The target is a peptidoglycan hydrolase, or possibly one domain of it: MNLKLQRFSDNGQATIGLIFIGNTFECFSLEDTFNEPKVYGKTRIPSGKYEILLRRGSPMSNRYDARYDFHDGMLWLQNVENFKWVYMHVGGDEDDTDGCVLVGRNCLTGNGYNINGSVLAYKKLYQKVYAKLIASEKVYIEII

The starting binder is a nanobody, with both chains numbered sequentially: EVQLVESGGGLVQAGGSLRLSCVASGITIGDIVMAWYRQPPGNERDWVATIAGDLPVYADSVKGRFTVSRDNAKNTLYLQMNSLEPEDTATYYCWDHDDEIWGQGTLVTVSS

The two are predicted to dock like this:
Amino acid sequence: MNLKLQRFSDNGQATIGLIFIGNTFECFSLEDTFNEPKVYGKTRIPSGKYEILLRRGSPMSNRYDARYDFHDGMLWLQNVENFKWVYMHVGGDEDDTDGCVLVGRNCLTGNGYNINGSVLAYKKLYQKVYAKLIASEKVYIEII
Amino acid sequence: EVQLVESGGGLVQAGGSLRLSCVASGITIGDIVMAWYRQPPGNERDWVATIAGDLPVYADSVKGRFTVSRDNAKNTLYLQMNSLEPEDTATYYCWDHDDEIWGQGTLVTVSS
């Protein structure tokens, strides 16, 4: 399974993108802005192709697994330069991430960047990716 | 009942233009996320464009040739297709992303 995160707008605080599964639009993404050098808690991860694995037993995994009945471990991006523990997860704006990829059903660009419907978008994305991972299929996300 | 009805498809020569319409009923399309997809003969359904509020985003293959827009007074989503190529031949579908509803599709055939 190949995901694509196509970034399309960065307002200097947050980055909004489109997430595709194959050729099908799945949901919007929200990340921090671009910074070089990295500013902790305010920098999006580098563009590149990352394998996604499940991470079970972490503090965030345990919290999400308890909160959501569909959830069994975090979606965890591998080998992200200068970042540790990069997940896809729920949130509404750049204050909800330190480099993780937030997901949503809709986005707003008027007065700052936000995404809405994050839990529903996360559930739909999670279930599709999880089904492939437990079937021992490799899952990648290409961020461009 | 929510329904999406596409129209405006047909046969056109390469280099020509068409405008597709998607009329919505049972919902107000206002600021919801809507999209256009196309399914070439014998192929998978491919994303063409998405509109969120007034923000359009396009697939690379159609960028600069296609324009998505909406007219809220007519509750209608549009796809203006210019500089059509034979590779644009497909059934075009309107998609309501928020409600996860497909239209019935409209066939576009581009002849060389």

All structures and binding outcomes here are computer predictions rather than measurements.

## L55G and E100L

What is your verdict on L55G with E100L: a help, a hindrance or neither? A predicted hindrance, so the starting design remains the incumbent, our best so far.

The binder's Leu55, in CDR2, rests against the target's Phe8 and Thr109, while its Glu100, in CDR3, forms a salt bridge with the target's Lys124. Glycine removes a hydrophobic side chain and leucine removes a charge. The variant has no reliable placement on the target, and either loss could be responsible.

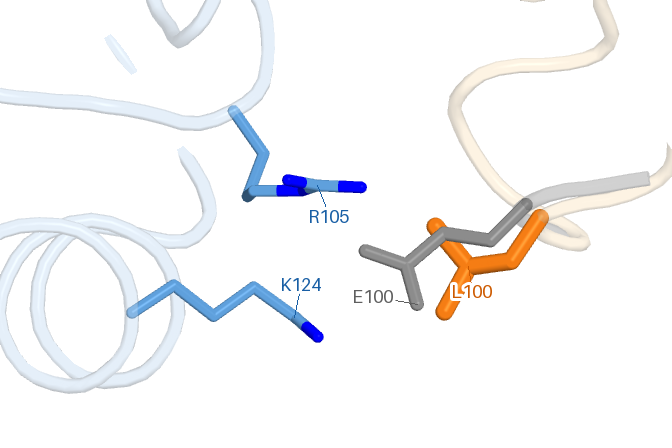
E100L near the target's Arg105 and Lys124, laid onto the earlier pose, with the old side chain in gray, the new in orange and target residues in blue. These views use one predicted model apiece and draw its polar contacts as dashes; the text goes by what most predictions agree on, which may be fewer bonds.

## A52Y and L55A

A colleague thinks A52Y with L55A binds more poorly than the incumbent; is that so? Yes, according to the prediction.

The binder's Ala52, in CDR2, lies against the target's Phe28. Tyrosine might crowd that spot, while alanine at 55 gives up most of the leucine's reach. The modelled pose is too uncertain to separate these possibilities.

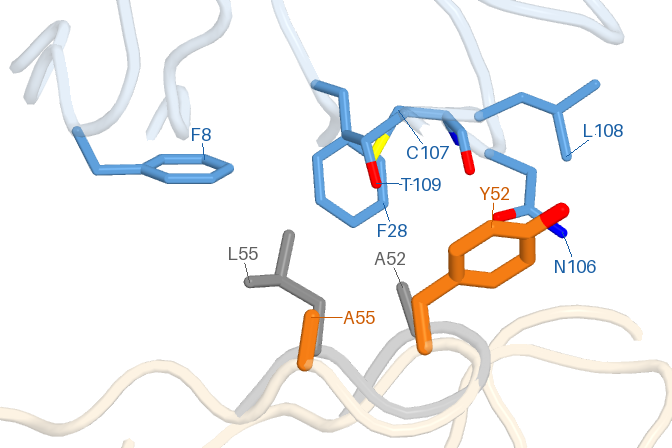
A52Y and L55A laid onto the earlier pose, near the target's Phe8, Phe28, Asn106 and Thr109.

## D31E and D98P

Would the binder do better or worse after D31E and D98P? Worse, the model suggests.

The binder's Asp31, in CDR1, grazes the target's Asn106, and its Asp98, in CDR3, grazes both Arg105 and Asn106. Glutamate keeps the charge, whereas proline removes one and constrains the loop. No dependable pose emerges, and such light original contacts do little to explain the decline.

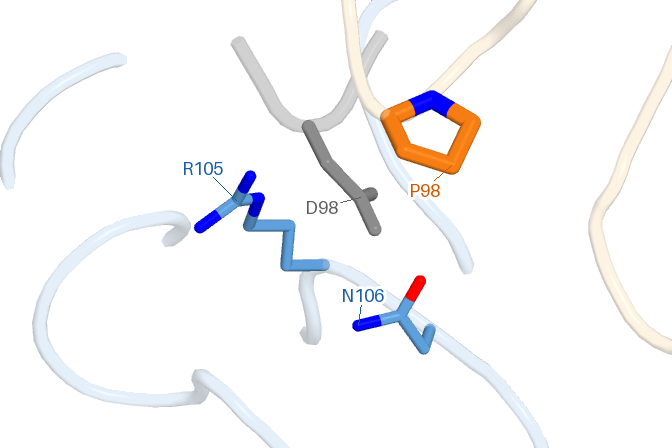
D98P beside the target's Arg105 and Asn106.

## A52S

Is complex formation favoured or disfavoured by A52S? Favoured, in the prediction, and this variant becomes the incumbent.

The binder's Ser52 keeps the contact with the target's Phe28 and adds a hydrogen bond to Asn106. A small hydroxyl-bearing side chain seems to suit this meeting of aromatic and polar surfaces.

The change also spreads. The binder's Asp31 and Asp98 gain backbone hydrogen bonds to the target's Arg105 and Lys124 respectively, and Glu100 gains a salt bridge to Lys128. Meanwhile the binder's Val33 leaves Phe28 and Asn106, and Leu55 leaves Phe8.

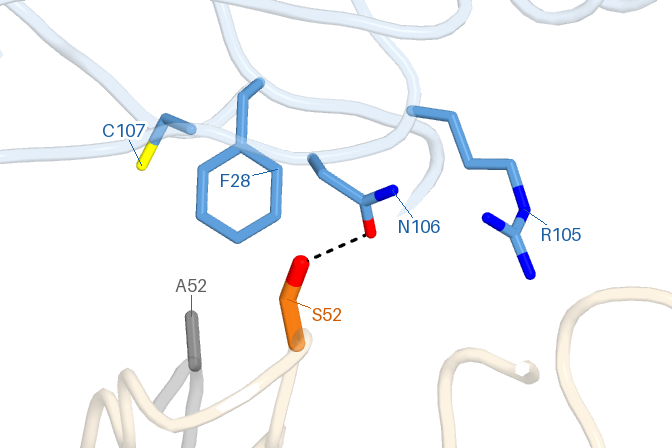
A52S among the target's Phe28, Arg105, Asn106 and Cys107.

## D31S

Is there any binding penalty from D31S? None is predicted, and no bonus either, so Asp31 stays.

The backbone hydrogen bond between binder residue 31 and the target's Arg105 survives the mutation. That bond needs no acidic side chain, which probably explains the tolerance.

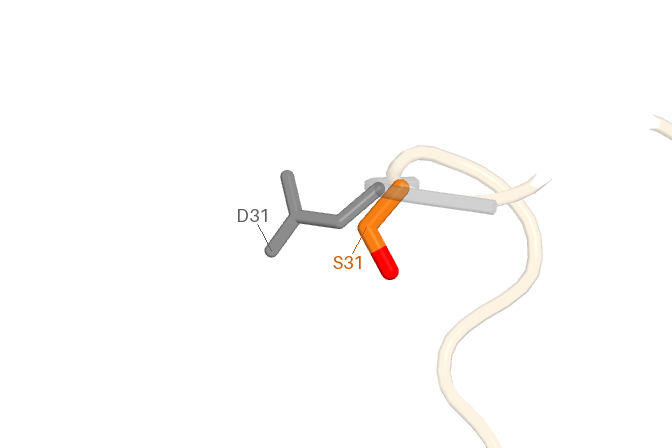
D31S, with no target residue near enough to be drawn.

## V33D and L55V

How would you judge V33D with L55V: help, hindrance or neither? A large hindrance to predicted binding.

The binder's Val33, in CDR1, now leans on the target's Arg105, while Leu55 brushes Phe28, Cys107 and Thr109. Aspartate might seem a natural partner for arginine, but a charge is costly to bury, and valine shortens the reach at 55. With both mutations present and no trustworthy pose, neither can be singled out.

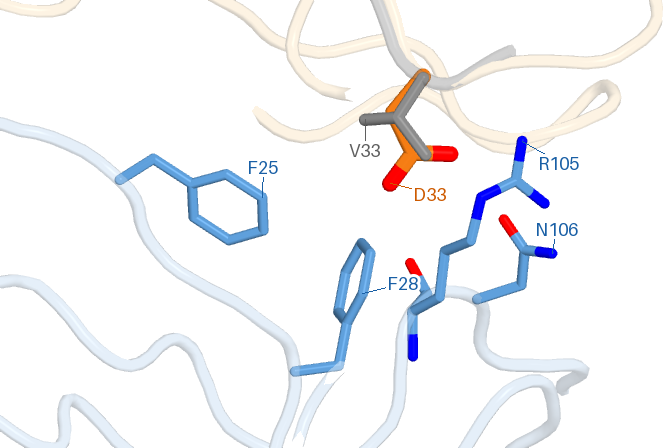
V33D laid onto the earlier pose, near the target's Phe25, Phe28, Arg105 and Asn106.

## T50I

Is my colleague right that T50I binds more poorly than the incumbent? No, it is predicted to bind far more strongly, and it takes over.

The binder's Thr50, in CDR2, contacts the target's Phe25. Ile50 meets Leu18 and Phe20 as well, and all of these are hydrophobic strand residues. Replacing a hydroxyl with hydrocarbon probably suits this oily patch. The gain comes even though the backbone hydrogen bonds of the binder's Asp31 and Asp98 disappear, along with its Tyr37 contact with the target's Thr24.

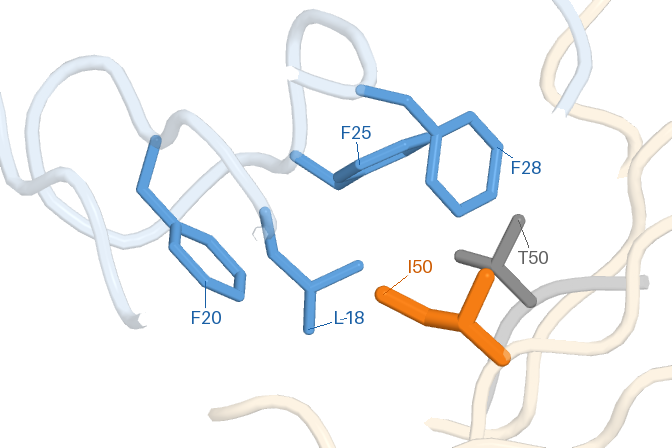
T50I against the target's Leu18, Phe20, Phe25 and Phe28.

## I32N and P56T

Should we expect better or worse binding after I32N and P56T? Better, and both mutations are carried forward.

Neither of the binder's original residues touches the target consistently. Asn32 only skims the target's Arg105, and Thr56 still has no steady partner. Elsewhere, the binder's Val33 settles against Arg105 and its Trp95 against Thr24, while Leu55 loses Thr109. The benefit may come through loop shape, since the mutated residues' own contacts do not explain it.

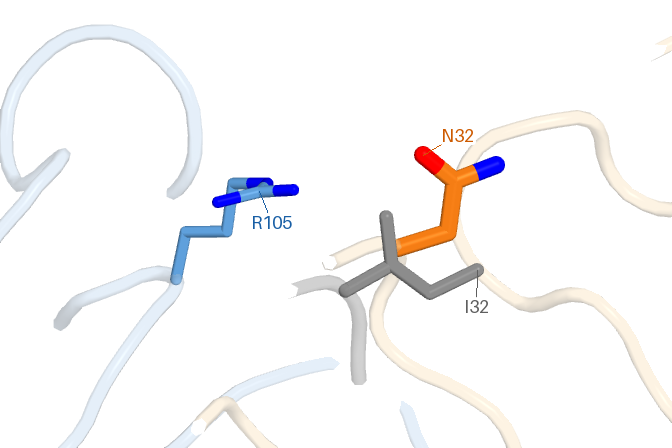
I32N near the target's Arg105.

## L55A

Does L55A on its own favour or disfavour the complex? It strongly disfavours it in the model, so Leu55 stays.

The binder's leucine sits against the target's Cys107, which alanine can only just reach. This time the mutation is isolated, so we can infer that position 55 needs some hydrophobic bulk. That also fits the earlier paired variants that shortened it.

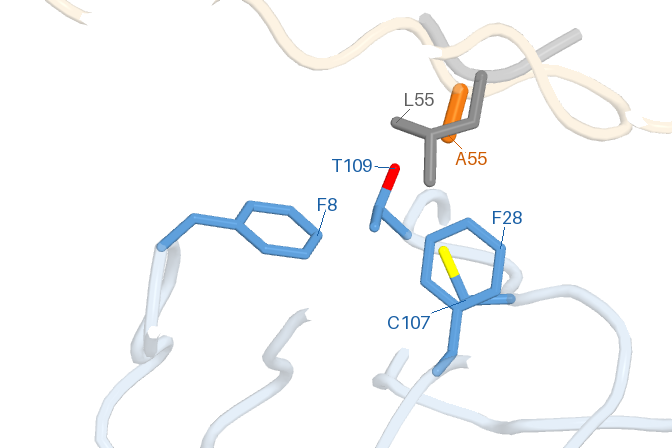
L55A near the target's Phe8, Phe28, Cys107 and Thr109.

## V57P

Does V57P carry a binding penalty? Yes, a penalty is predicted, and Val57 is kept.

Either side chain at this CDR2 position lies against the target's Phe8 and Leu18. The binder even gains contacts, from Tyr37 to the target's Thr24 and from Leu55 to Phe28. The contacts therefore leave the loss unexplained, although proline may strain the backbone.

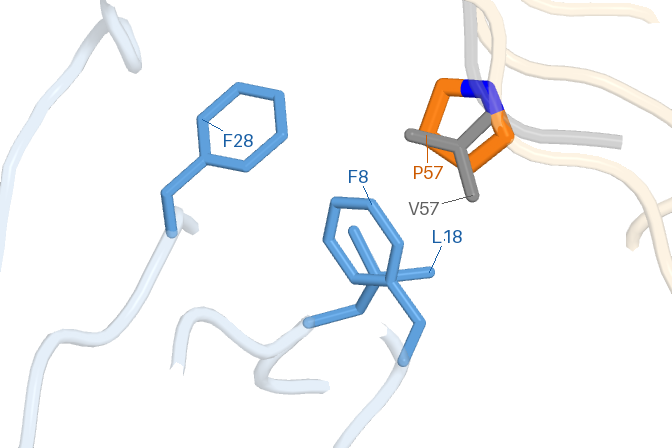
V57P beside the target's Phe8, Leu18 and Phe28.

## W95Q and H97A

What do you make of W95Q with H97A: help, hindrance or neither? A predicted help, giving us a new incumbent.

Both CDR3 side chains shrink. The binder's Trp95 lies against the target's Thr24, which Gln95 merely brushes. Its His97 contacts the target's Phe25 and Glu26 and hydrogen bonds to the Glu26 backbone. Ala97 keeps Phe25, gives up Glu26 and makes a backbone hydrogen bond to Lys124.

The binder's Asp31 also regains its bond to the target's Arg105, while Tyr37 meets Thr24 and Leu55 meets Phe28. A slimmer CDR3 may let the whole face settle better, but the credit belongs to the pair.

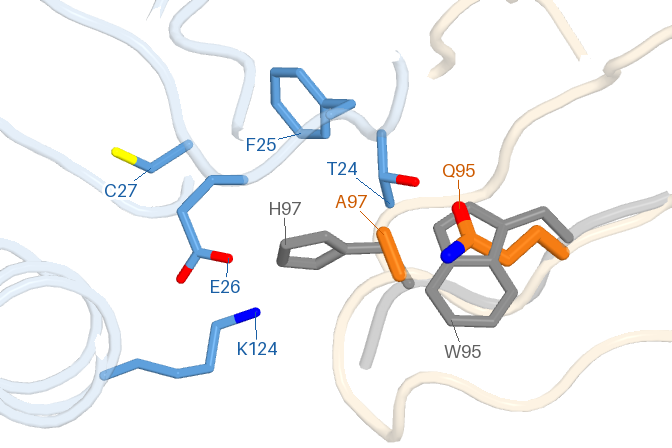
W95Q and H97A near the target's Thr24, Phe25, Glu26 and Lys124.

## L55Y

Is it true, as a colleague suspects, that L55Y weakens binding? Yes, the prediction agrees, and the incumbent stands.

The binder's Leu55 now nestles among the target's Phe8, Phe28 and Cys107. Tyrosine keeps Phe8 and Cys107 and reaches Ile16 and Thr109, but loses Phe28. Since smaller residues also fare poorly, the site seems to prefer leucine's size and shape.

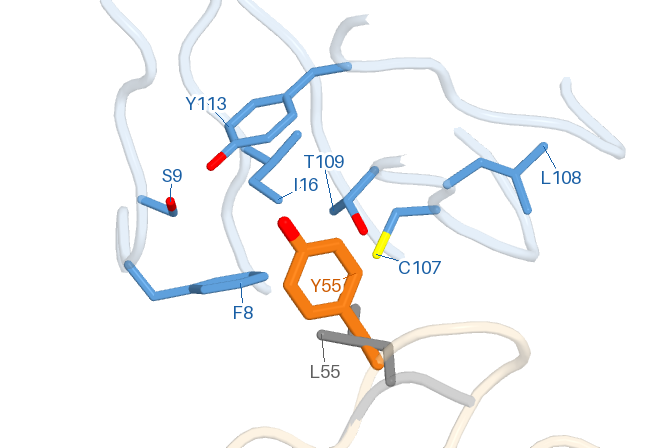
L55Y among the target's Phe8, Ile16, Cys107 and Thr109.

## I50T and S52V

Would binding be better or worse with I50T and S52V? Far worse, by the prediction, and neither is kept.

The binder's Thr50 holds the target's Phe25 but loses Leu18. Val52 touches the target's Phe28 and Asn106 but cannot make serine's hydrogen bond. The binder's Trp47 gains Phe25, yet Val33 loses it, Leu55 loses Cys107, and Arg45 loses a backbone hydrogen bond to Asn23. Each mutation removes a feature that helped earlier, so both plausibly contribute.

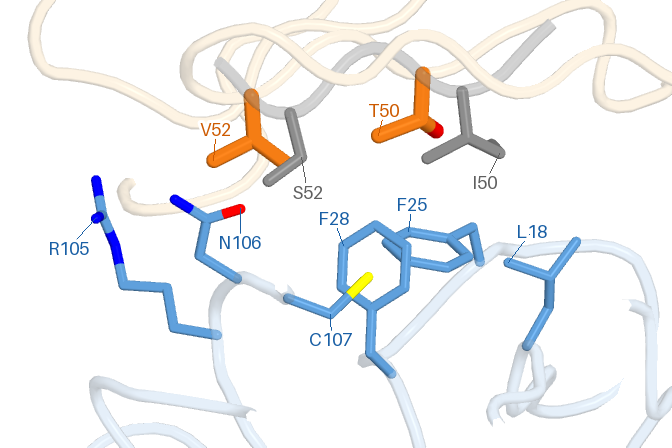
I50T and S52V near the target's Leu18, Phe25, Phe28 and Asn106.

## D31R and N32L

Is complex formation favoured or disfavoured by D31R with N32L? Neither, in the model, so the incumbent is unchanged.

The binder's Arg31 keeps the backbone hydrogen bond to the target's Arg105, and Leu32 skims that residue just as asparagine does. The binder's Leu55 slips off the target's Phe28 at no evident cost. Tolerating even a charge reversal suggests that the side chain at 31 matters little.

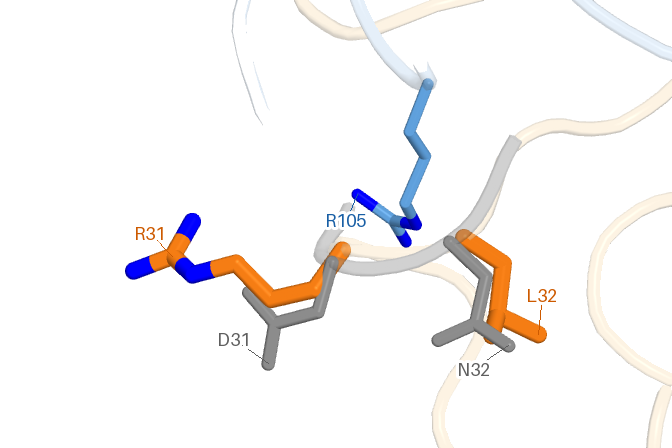
D31R and N32L near the target's Arg105.

## V33I

Any binding penalty from V33I? No penalty is predicted, nor any gain, and Val33 stays.

The binder's isoleucine meets the target's Phe25 and Arg105, as valine does, so the site appears to accept either branched hydrophobic residue. The binder's Ser52 loses its hydrogen bond to Asn106, Leu55 loses Phe28 and Ala97 loses Phe25. Those contacts are apparently dispensable here, a caution against crediting the earlier serine gain entirely to its hydrogen bond.

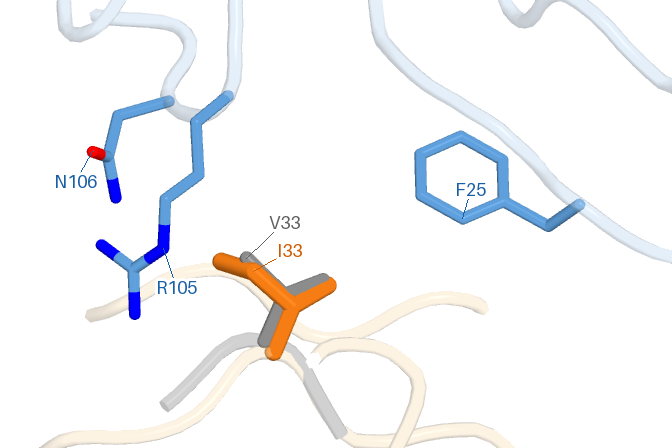
V33I beside the target's Phe25, Arg105 and Asn106.

## V57S and E100Q

Would you call V57S with E100Q a help, a hindrance or neither? A large predicted hindrance, so both are dropped.

The binder's Ser57 keeps the target's Phe8 but loses Leu18. Its Glu100 forms salt bridges with the target's helical Lys124 and Lys128, despite sitting near the like-charged Glu26. Neutral Gln100 removes that repulsion but forfeits the bridges, only brushing Glu26 and Lys128. The binder's Val33 gains Phe28, which does not compensate. Lost hydrophobic cover, lost charge pairing or both could be responsible.

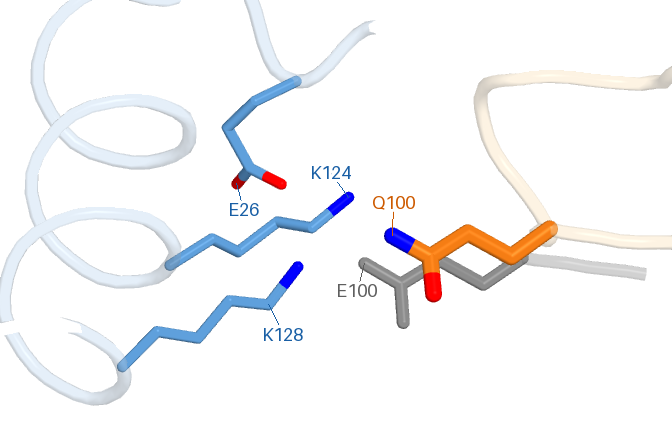
E100Q near the target's Glu26, Lys124 and Lys128.

## I50V

My colleague expects I50V to bind more poorly than the incumbent; do you agree? Predicted binding is in fact comparable, and Ile50 is retained.

The binder's Val50 keeps the target's Phe25 but loses Leu18, and its Val33 loses Phe25. Valine resembles threonine in size and likewise misses Leu18, yet performs like isoleucine. Being nonpolar therefore seems to matter more here than reaching Leu18.

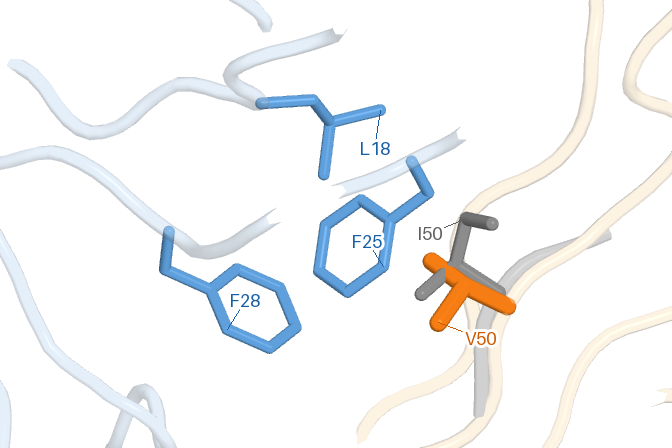
I50V near the target's Leu18, Phe25 and Phe28.

## What the target wants

The best design carries I32N, T50I, A52S, P56T, W95Q and H97A. It has a confidently modelled interface and is predicted to bind far better than the start.

Its sequence is: EVQLVESGGGLVQAGGSLRLSCVASGITIGDNVMAWYRQPPGNERDWVAIISGDLTVYADSVKGRFTVSRDNAKNTLYLQMNSLEPEDTATYYCQDADDEIWGQGTLVTVSS

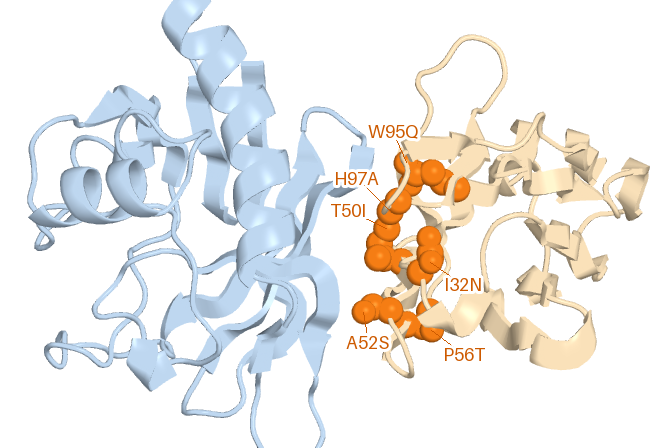
The final complex, with the target in pale blue, the binder in pale orange and side chains that differ from the start as orange spheres.

The predictions favour hydrophobic cover for the target's Phe8, Leu18, Phe20, Phe25 and Phe28. On the binder, that means isoleucine or valine at 50 and 33, leucine at 55 and valine at 57, supported by the framework's Tyr37 and Trp47.

Around that patch, they favour a small polar serine at binder position 52, beside the target's Asn106, and the smaller Gln95 and Ala97 together. The binder's acidic Asp98 pairs with the target's Arg105, and Glu100 with Lys124 and Lys128. Both look worth keeping, although neither is tested alone. Binder position 31 bonds through its backbone and accepts varied side chains.

The predictions argue against threonine at binder position 50, shrinking or enlarging Leu55, and proline at 57. With less certainty, because these mutations come only in pairs, they also discourage aspartate at 33, tyrosine or valine at 52, serine at 57, and removing the charge at 98 or 100.